User: A phenylalanine in a loop, close to a histidine, stands out in this site on a putative restriction endonuclease domain-containing protein from Alphaproteobacteria. The binder is a 63-residue minibinder.

Target sequence: MGAIFDRPQIPTKHRFDVDAYYKLAEAGILPNPHRVELIDGEIIDLNAIGSPHAAITTRLTRQFIRAVGDLAIISVQNPLRLDSYNEPEPDLLVLRPRADDYQANHPGAADVLLLIEVSETSLGHDRGRKLALYAKFGVPEVWIVDIAGAAVEVCRQPKDGAYVSQERRTSGMLAPALVKGIEIDVAALLA

Starting binder: MKIEKIKIPAYLTEDGKWDVLGIEIEGLIAANLIEEDDKRYLLVKTKNKDSDTKTYSAYRLKK

What holds them together?

Expert: Every structure and binding effect here is computed, not measured. A binder strand pairs backbone to backbone with target Ile43, Asp45 and His14, and packs against that phenylalanine, target Phe16. Each candidate makes substitutions in the template, the best binder so far.

User: Take Trp18Tyr + Ile23Leu + Lys54Phe + Lys63Asn. Ile23 touches target Pro11, Lys54 pairs with and rests on target Asp45, and the others have no steady contact. How's predicted binding affected?

Expert: Positively, so this becomes the template. The pose shifts: Leu23 covers target Ile10 and Pro11, binder Leu21 also reaches Pro11, and Phe54 adds a backbone hydrogen bond to target Asp45, though binder Lys45 loses its salt bridge there. Fuller nonpolar packing may help, but no substitution is isolated.

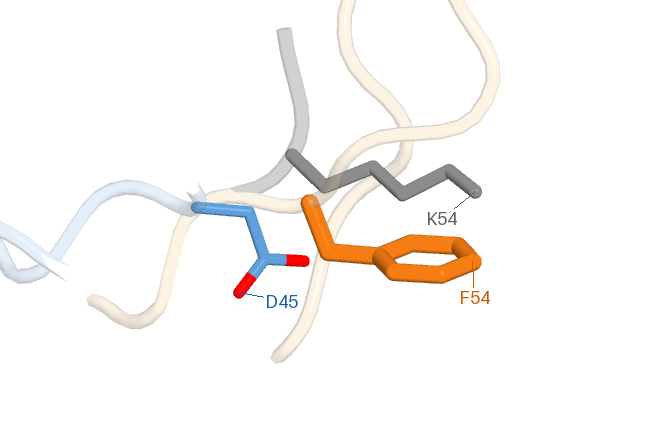
Lys54Phe beside target Asp45, with the old side chain gray, the new one orange and the target blue. These views use one predicted model apiece and draw its polar contacts as dashes; the description keeps to bonds found in a majority of the models.

User: In Ile3Leu + Thr55Val + Arg60Tyr, the old residues touch target Ile29, target Glu42 and Ile44, and the backbone of target Thr12, respectively. How does modelled affinity change?

Expert: It probably falls. Those contacts survive, but binder Thr53 and Phe54 loosen their hold on target Asp45, which may be the cost.

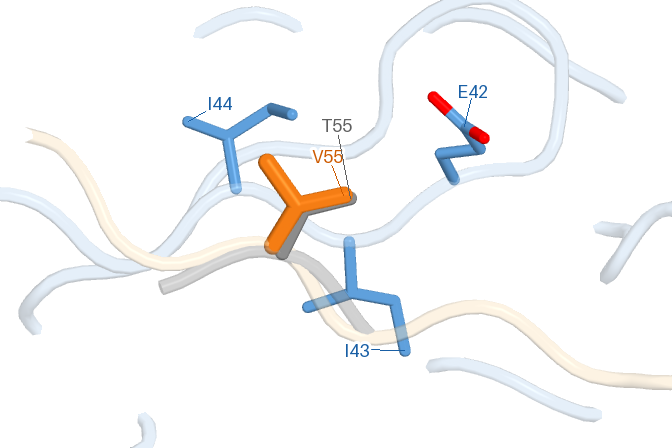
Thr55Val with target Glu42, Ile43 and Ile44.

User: Of the residues replaced in Glu24Lys + Asp38Gly + Tyr56Ile, only Tyr56 has steady contacts, with target Leu30 and Ile43. Does this undermine what the template does well?

Expert: No, it is predicted to keep pace, and the template stays. Ile56 keeps the backbone pairing and packs on target Ile43 and Pro31, suggesting that a ring is dispensable here.

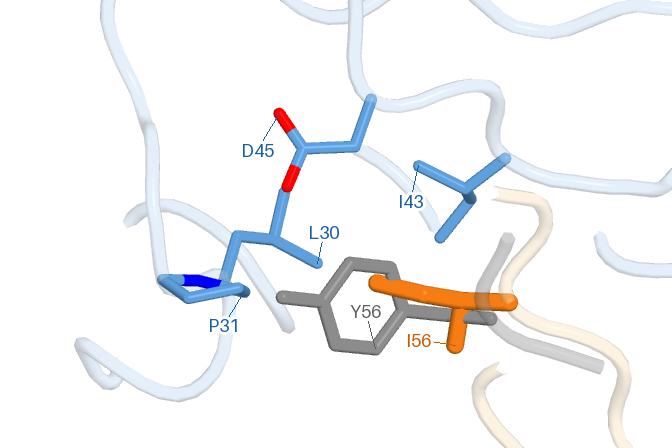
Tyr56Ile with target Leu30, Pro31 and Ile43.

User: Glu35Lys + Phe54Lys + Tyr56Phe changes a residue without steady contacts and the binder's partners for target Asp45 and Ile43. What happens to computed binding?

Expert: It suffers badly. Phe56 packs on target Leu30, Pro31 and Ile43, but Lys54 lacks the extra hydrogen bond to Asp45, and binder Leu21 leaves target Pro11. Undoing part of the earlier gain may contribute.

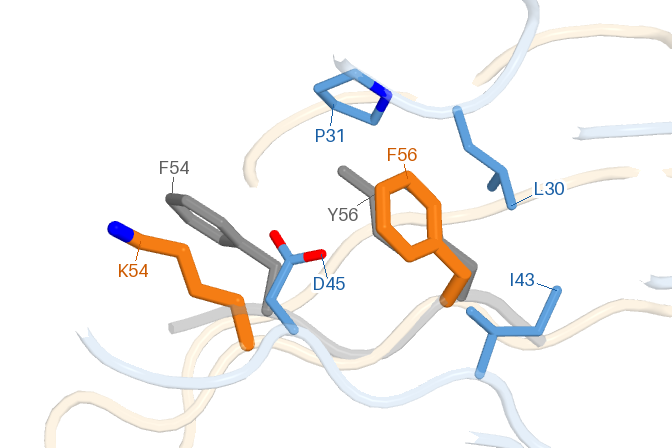
Tyr56Phe and Phe54Lys with target Leu30, Pro31, Ile43 and Asp45.

User: What does Gly22Leu + Thr55Ile + Arg60Leu do to predicted affinity? Gly22 grazes target Ile10, Thr55 lies on target Glu42 and Ile44, and Arg60 pairs with target Thr12.

Expert: It probably lowers it greatly, and no reliable pose emerges. Glycine allows backbone turns that leucine resists, so the binder's loop may suffer, but that is conjecture.

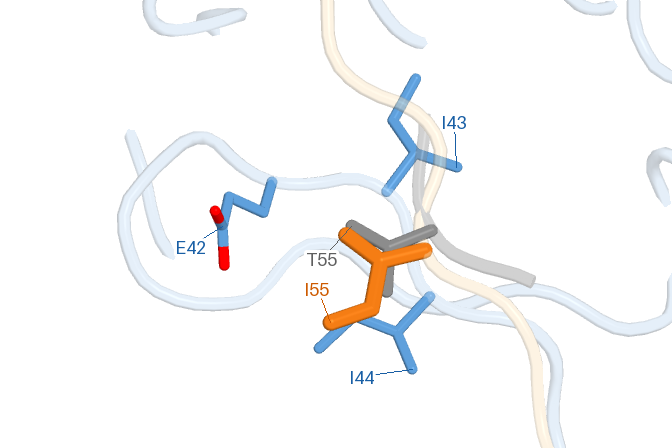
Thr55Ile with target Glu42, Ile43 and Ile44.

User: Glu36Leu replaces a residue that forms a salt bridge with target Lys23. Does it undercut the template?

Expert: No, it builds on it in the prediction and becomes the template. Leu36 packs against target Ala20, Lys23 and Leu24, while binder Asp37 takes over the salt bridge and binder Tyr41 reaches target Phe16. This helix face, including the lysine's hydrocarbon stem, apparently suits a nonpolar partner.

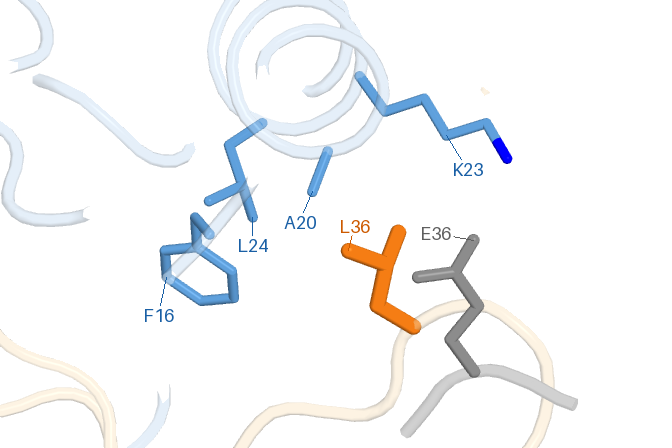
Glu36Leu with target Phe16, Ala20, Lys23 and Leu24.

User: Consider Tyr56Ile + Ala58Tyr + Arg60Lys. Tyr56 covers target Leu30, Pro31 and Ile43, Ala58 sits against target His14 and Phe16, and Arg60 pairs with target Thr12. How is binding expected to respond?

Expert: Very poorly, with no dependable pose. Ile56 is tolerated in an earlier candidate, so crowding by Tyr58 is a plausible, unproven cause.

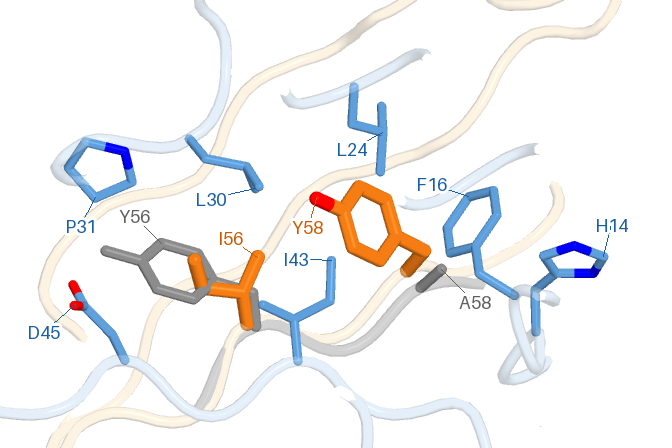
Ala58Tyr and Tyr56Ile with target His14, Phe16, Leu30 and Ile43.

User: Lys2Ile + Tyr56Val + Ala58Gln + Tyr59Phe revisits positions 56 and 58. Lys2 brushes target Ala27, and Tyr59 lies along target Pro11, Thr12 and Lys13. Which way does modelled affinity move?

Expert: Probably far down. Gln58 adds hydrogen bonds to the backbone of target His14 and Arg15, Val56 trades its packing for target Phe16, and Phe59 keeps its contacts. Binder Tyr41 loses Phe16, so the new bonds may come at the expense of fit.

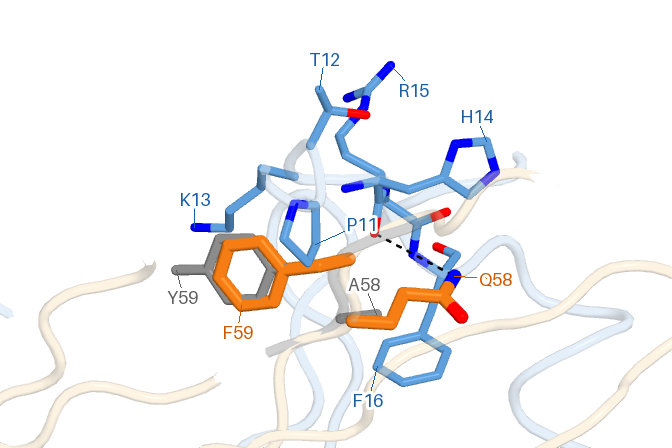
Ala58Gln and Tyr59Phe with target Pro11, Lys13, His14, Arg15 and Phe16.

User: Ser51 only skims target Asn47. Does Ser51Asn weaken the template?

Expert: No, predicted binding holds level, and the template stays. Asn51 hydrogen-bonds to target Asp126, but binder Asp50 comes close to that same negative charge, perhaps cancelling the benefit.

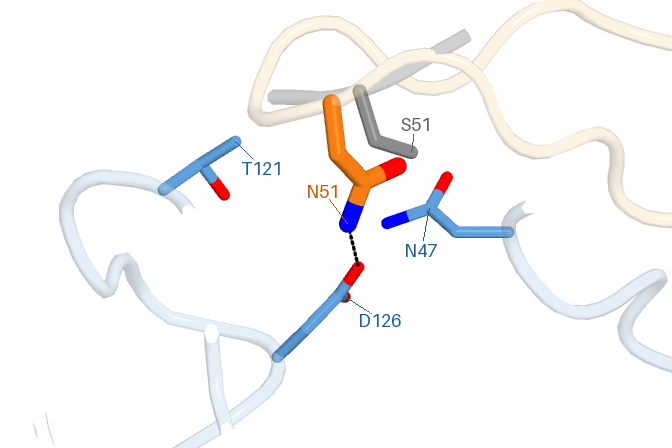
Ser51Asn with target Asn47, Thr121 and Asp126.

User: How does Ala58Leu alone, at the residue against target His14 and Phe16, affect predicted binding?

Expert: Negatively. Leu58 keeps those contacts, but binder Tyr41 loses Phe16, and binder Thr53 and Phe54 lose packing on target Asn47 and Asp45. The space seems too tight for leucine.

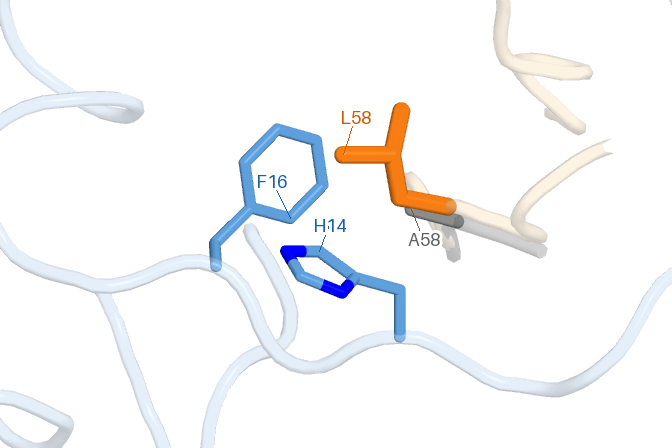
Ala58Leu with target His14 and Phe16.

User: In Met1Leu + Lys5Leu + Asp50Ala + Phe54Tyr, the old residues meet target Lys23, Ile29, Thr121 (faintly) and Asp45, respectively. How does computed affinity change?

Expert: It probably drops steeply. No trustworthy pose results, so there are no contacts to explain why.

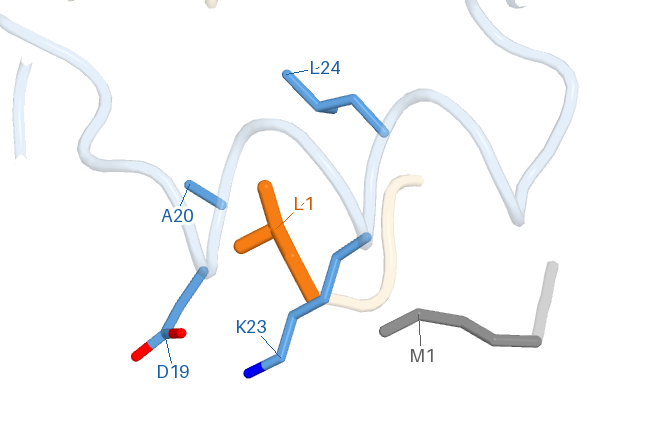
Met1Leu, overlaid on the template's pose, with target Asp19, Ala20, Lys23 and Leu24.

User: Does Leu23Ala + Ile34Leu + Leu61Lys erode the template's strengths? Leu23 and Leu61 both rest on target Pro11, Leu23 also on Ile10, and Ile34 grazes target Phe16, Leu24 and Ile29.

Expert: Yes, it is predicted to bind worse. Leu34 packs on Phe16 and Leu24, but Ala23 hardly reaches Pro11, Lys61 loses steady contact, and binder Tyr41 leaves Phe16. Uncovering the proline's nonpolar ring is a likely cost.

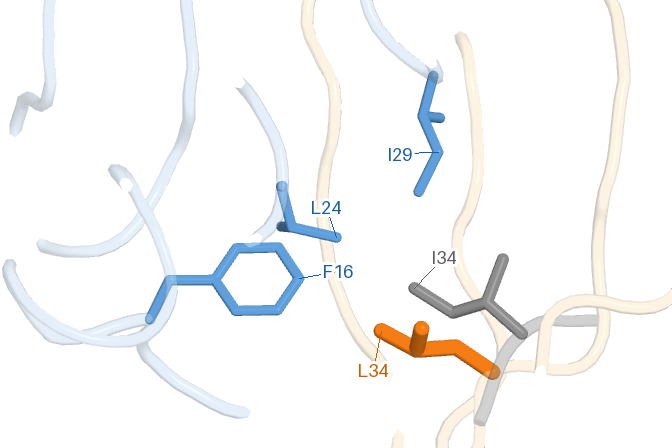
Ile34Leu with target Phe16, Leu24 and Ile29.

User: Take Gly22Lys + Asp37Gly + Phe54Asp + Tyr56Val. Gly22 borders target Ile10, Asp37 bridges to target Lys23, and the other two pair with target Asp45 and Ile43. How's modelled binding affected?

Expert: Very negatively, with no credible pose. Removing the salt bridge, placing an acid near Asp45 and replacing the glycine could each contribute.

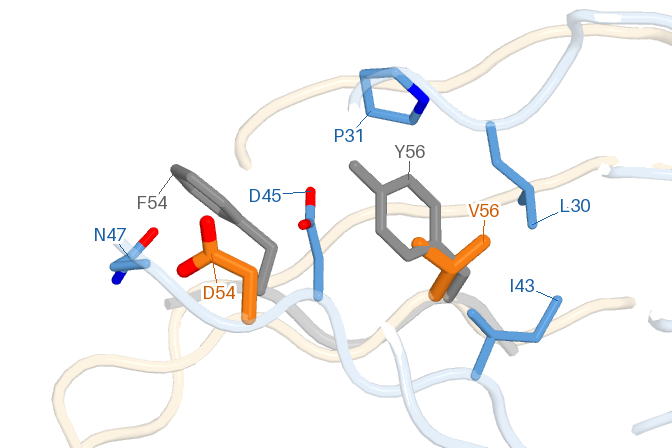
Tyr56Val and Phe54Asp with target Leu30, Pro31, Ile43 and Asp45.

User: In Lys2Leu + Ala58Asn + Tyr59Phe + Lys62Phe, the lysines brush target Ala27 and Gln9, while Ala58 and Tyr59 line the target loop between Pro11 and Phe16. What is expected of affinity?

Expert: It probably declines. Asn58 and Phe59 keep their contacts and Phe62 packs on Gln9, but binder Tyr41 again loses Phe16. That fits crowding at position 58, without isolating it.

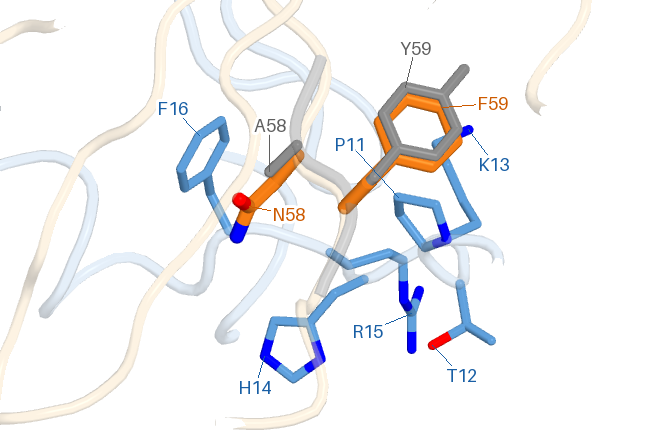
Ala58Asn and Tyr59Phe with target Pro11, Lys13, His14 and Phe16.

User: Does Ile3Met + Gly22Tyr + Leu36Lys + Tyr56Ile undermine the template? On the target, Ile3 touches Ala27 and Ile29, Gly22 skims Ile10, Leu36 covers the helix around Lys23, and Tyr56 covers Leu30, Pro31 and Ile43.

Expert: Yes, severely in the prediction, which settles on no convincing pose. Lys36 might repel target Lys23, and the glycine is again replaced, but their effects can't be separated.

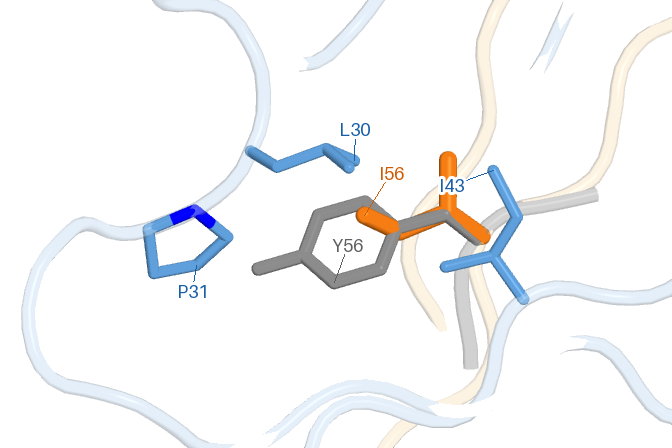
Tyr56Ile with target Leu30, Pro31 and Ile43.

User: Ile8Val + Leu33Ile + Tyr56Ile changes that same tyrosine and two residues without steady target contacts. How does predicted binding respond?

Expert: Positively, making this the template. Ile56 keeps its pairing and packing with target Ile43 but leaves Leu30 and Pro31, while Val8 and Ile33 stay off the target. The contacts don't explain the gain, though isoleucine generally suits strands.

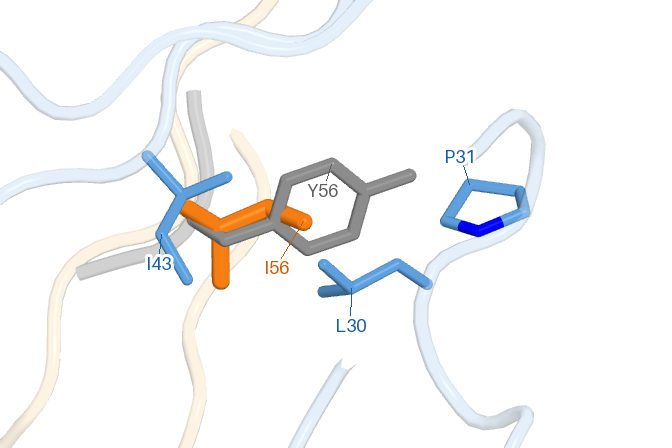
Tyr56Ile with target Leu30, Pro31 and Ile43.

User: Leu61 rests on target Pro11. How does Leu61Ile change modelled affinity?

Expert: It probably leaves it unchanged, so the template stays. Ile61 still packs on Pro11, though binder Leu36 slips off target Leu24. Either branched side chain seems to serve.

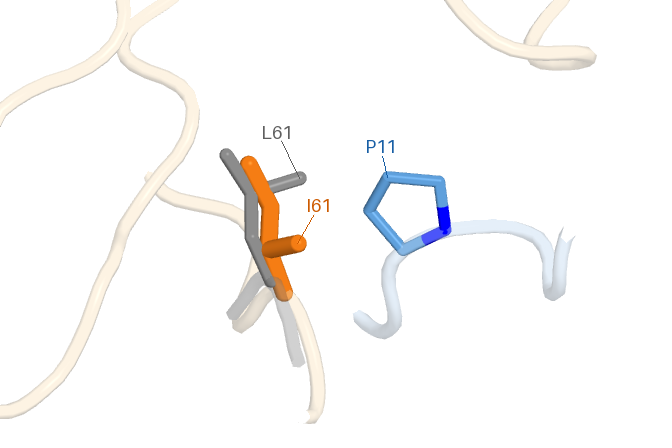
Leu61Ile with target Pro11.

User: Which design is best overall?

Expert: The one carrying Ile8Val + Trp18Tyr + Ile23Leu + Leu33Ile + Glu36Leu + Lys54Phe + Tyr56Ile + Lys63Asn. It is predicted to bind far better than the start, with a confidently modelled interface.

Final binder: MKIEKIKVPAYLTEDGKYDVLGLEIEGLIAANIIELDDKRYLLVKTKNKDSDTFTISAYRLKN

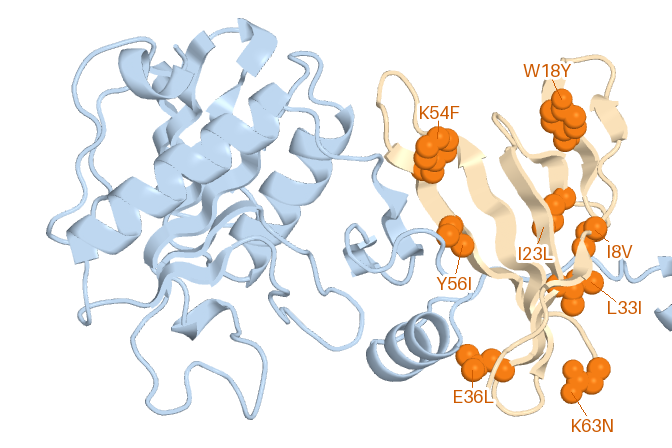
The final complex, with the target pale blue, the binder pale orange and side chains that differ from the start as orange spheres.

User: What does this target want from a binder?

Expert: The predictions favor a strand whose positions 54, 56, 58 and 60 pair with the backbone of target Asp45, Ile43, His14 and Thr12. The best design has phenylalanine at 54 and isoleucine at 56, though neither is tested alone. Position 58 does best with alanine, which seems to leave room for binder Tyr41 on target Phe16.

Around that strand, they favor nonpolar side chains at binder 21, 23 and 61, with Tyr59, covering target Pro11. Leucine at 36 suits the target helix, with an acid at 37 for target Lys23.

They argue against enlarging binder Ala58, uncovering target Pro11 or counting on extra hydrogen bonds alone. Replacing binder Gly22 and placing like charges together also look risky, although neither is isolated.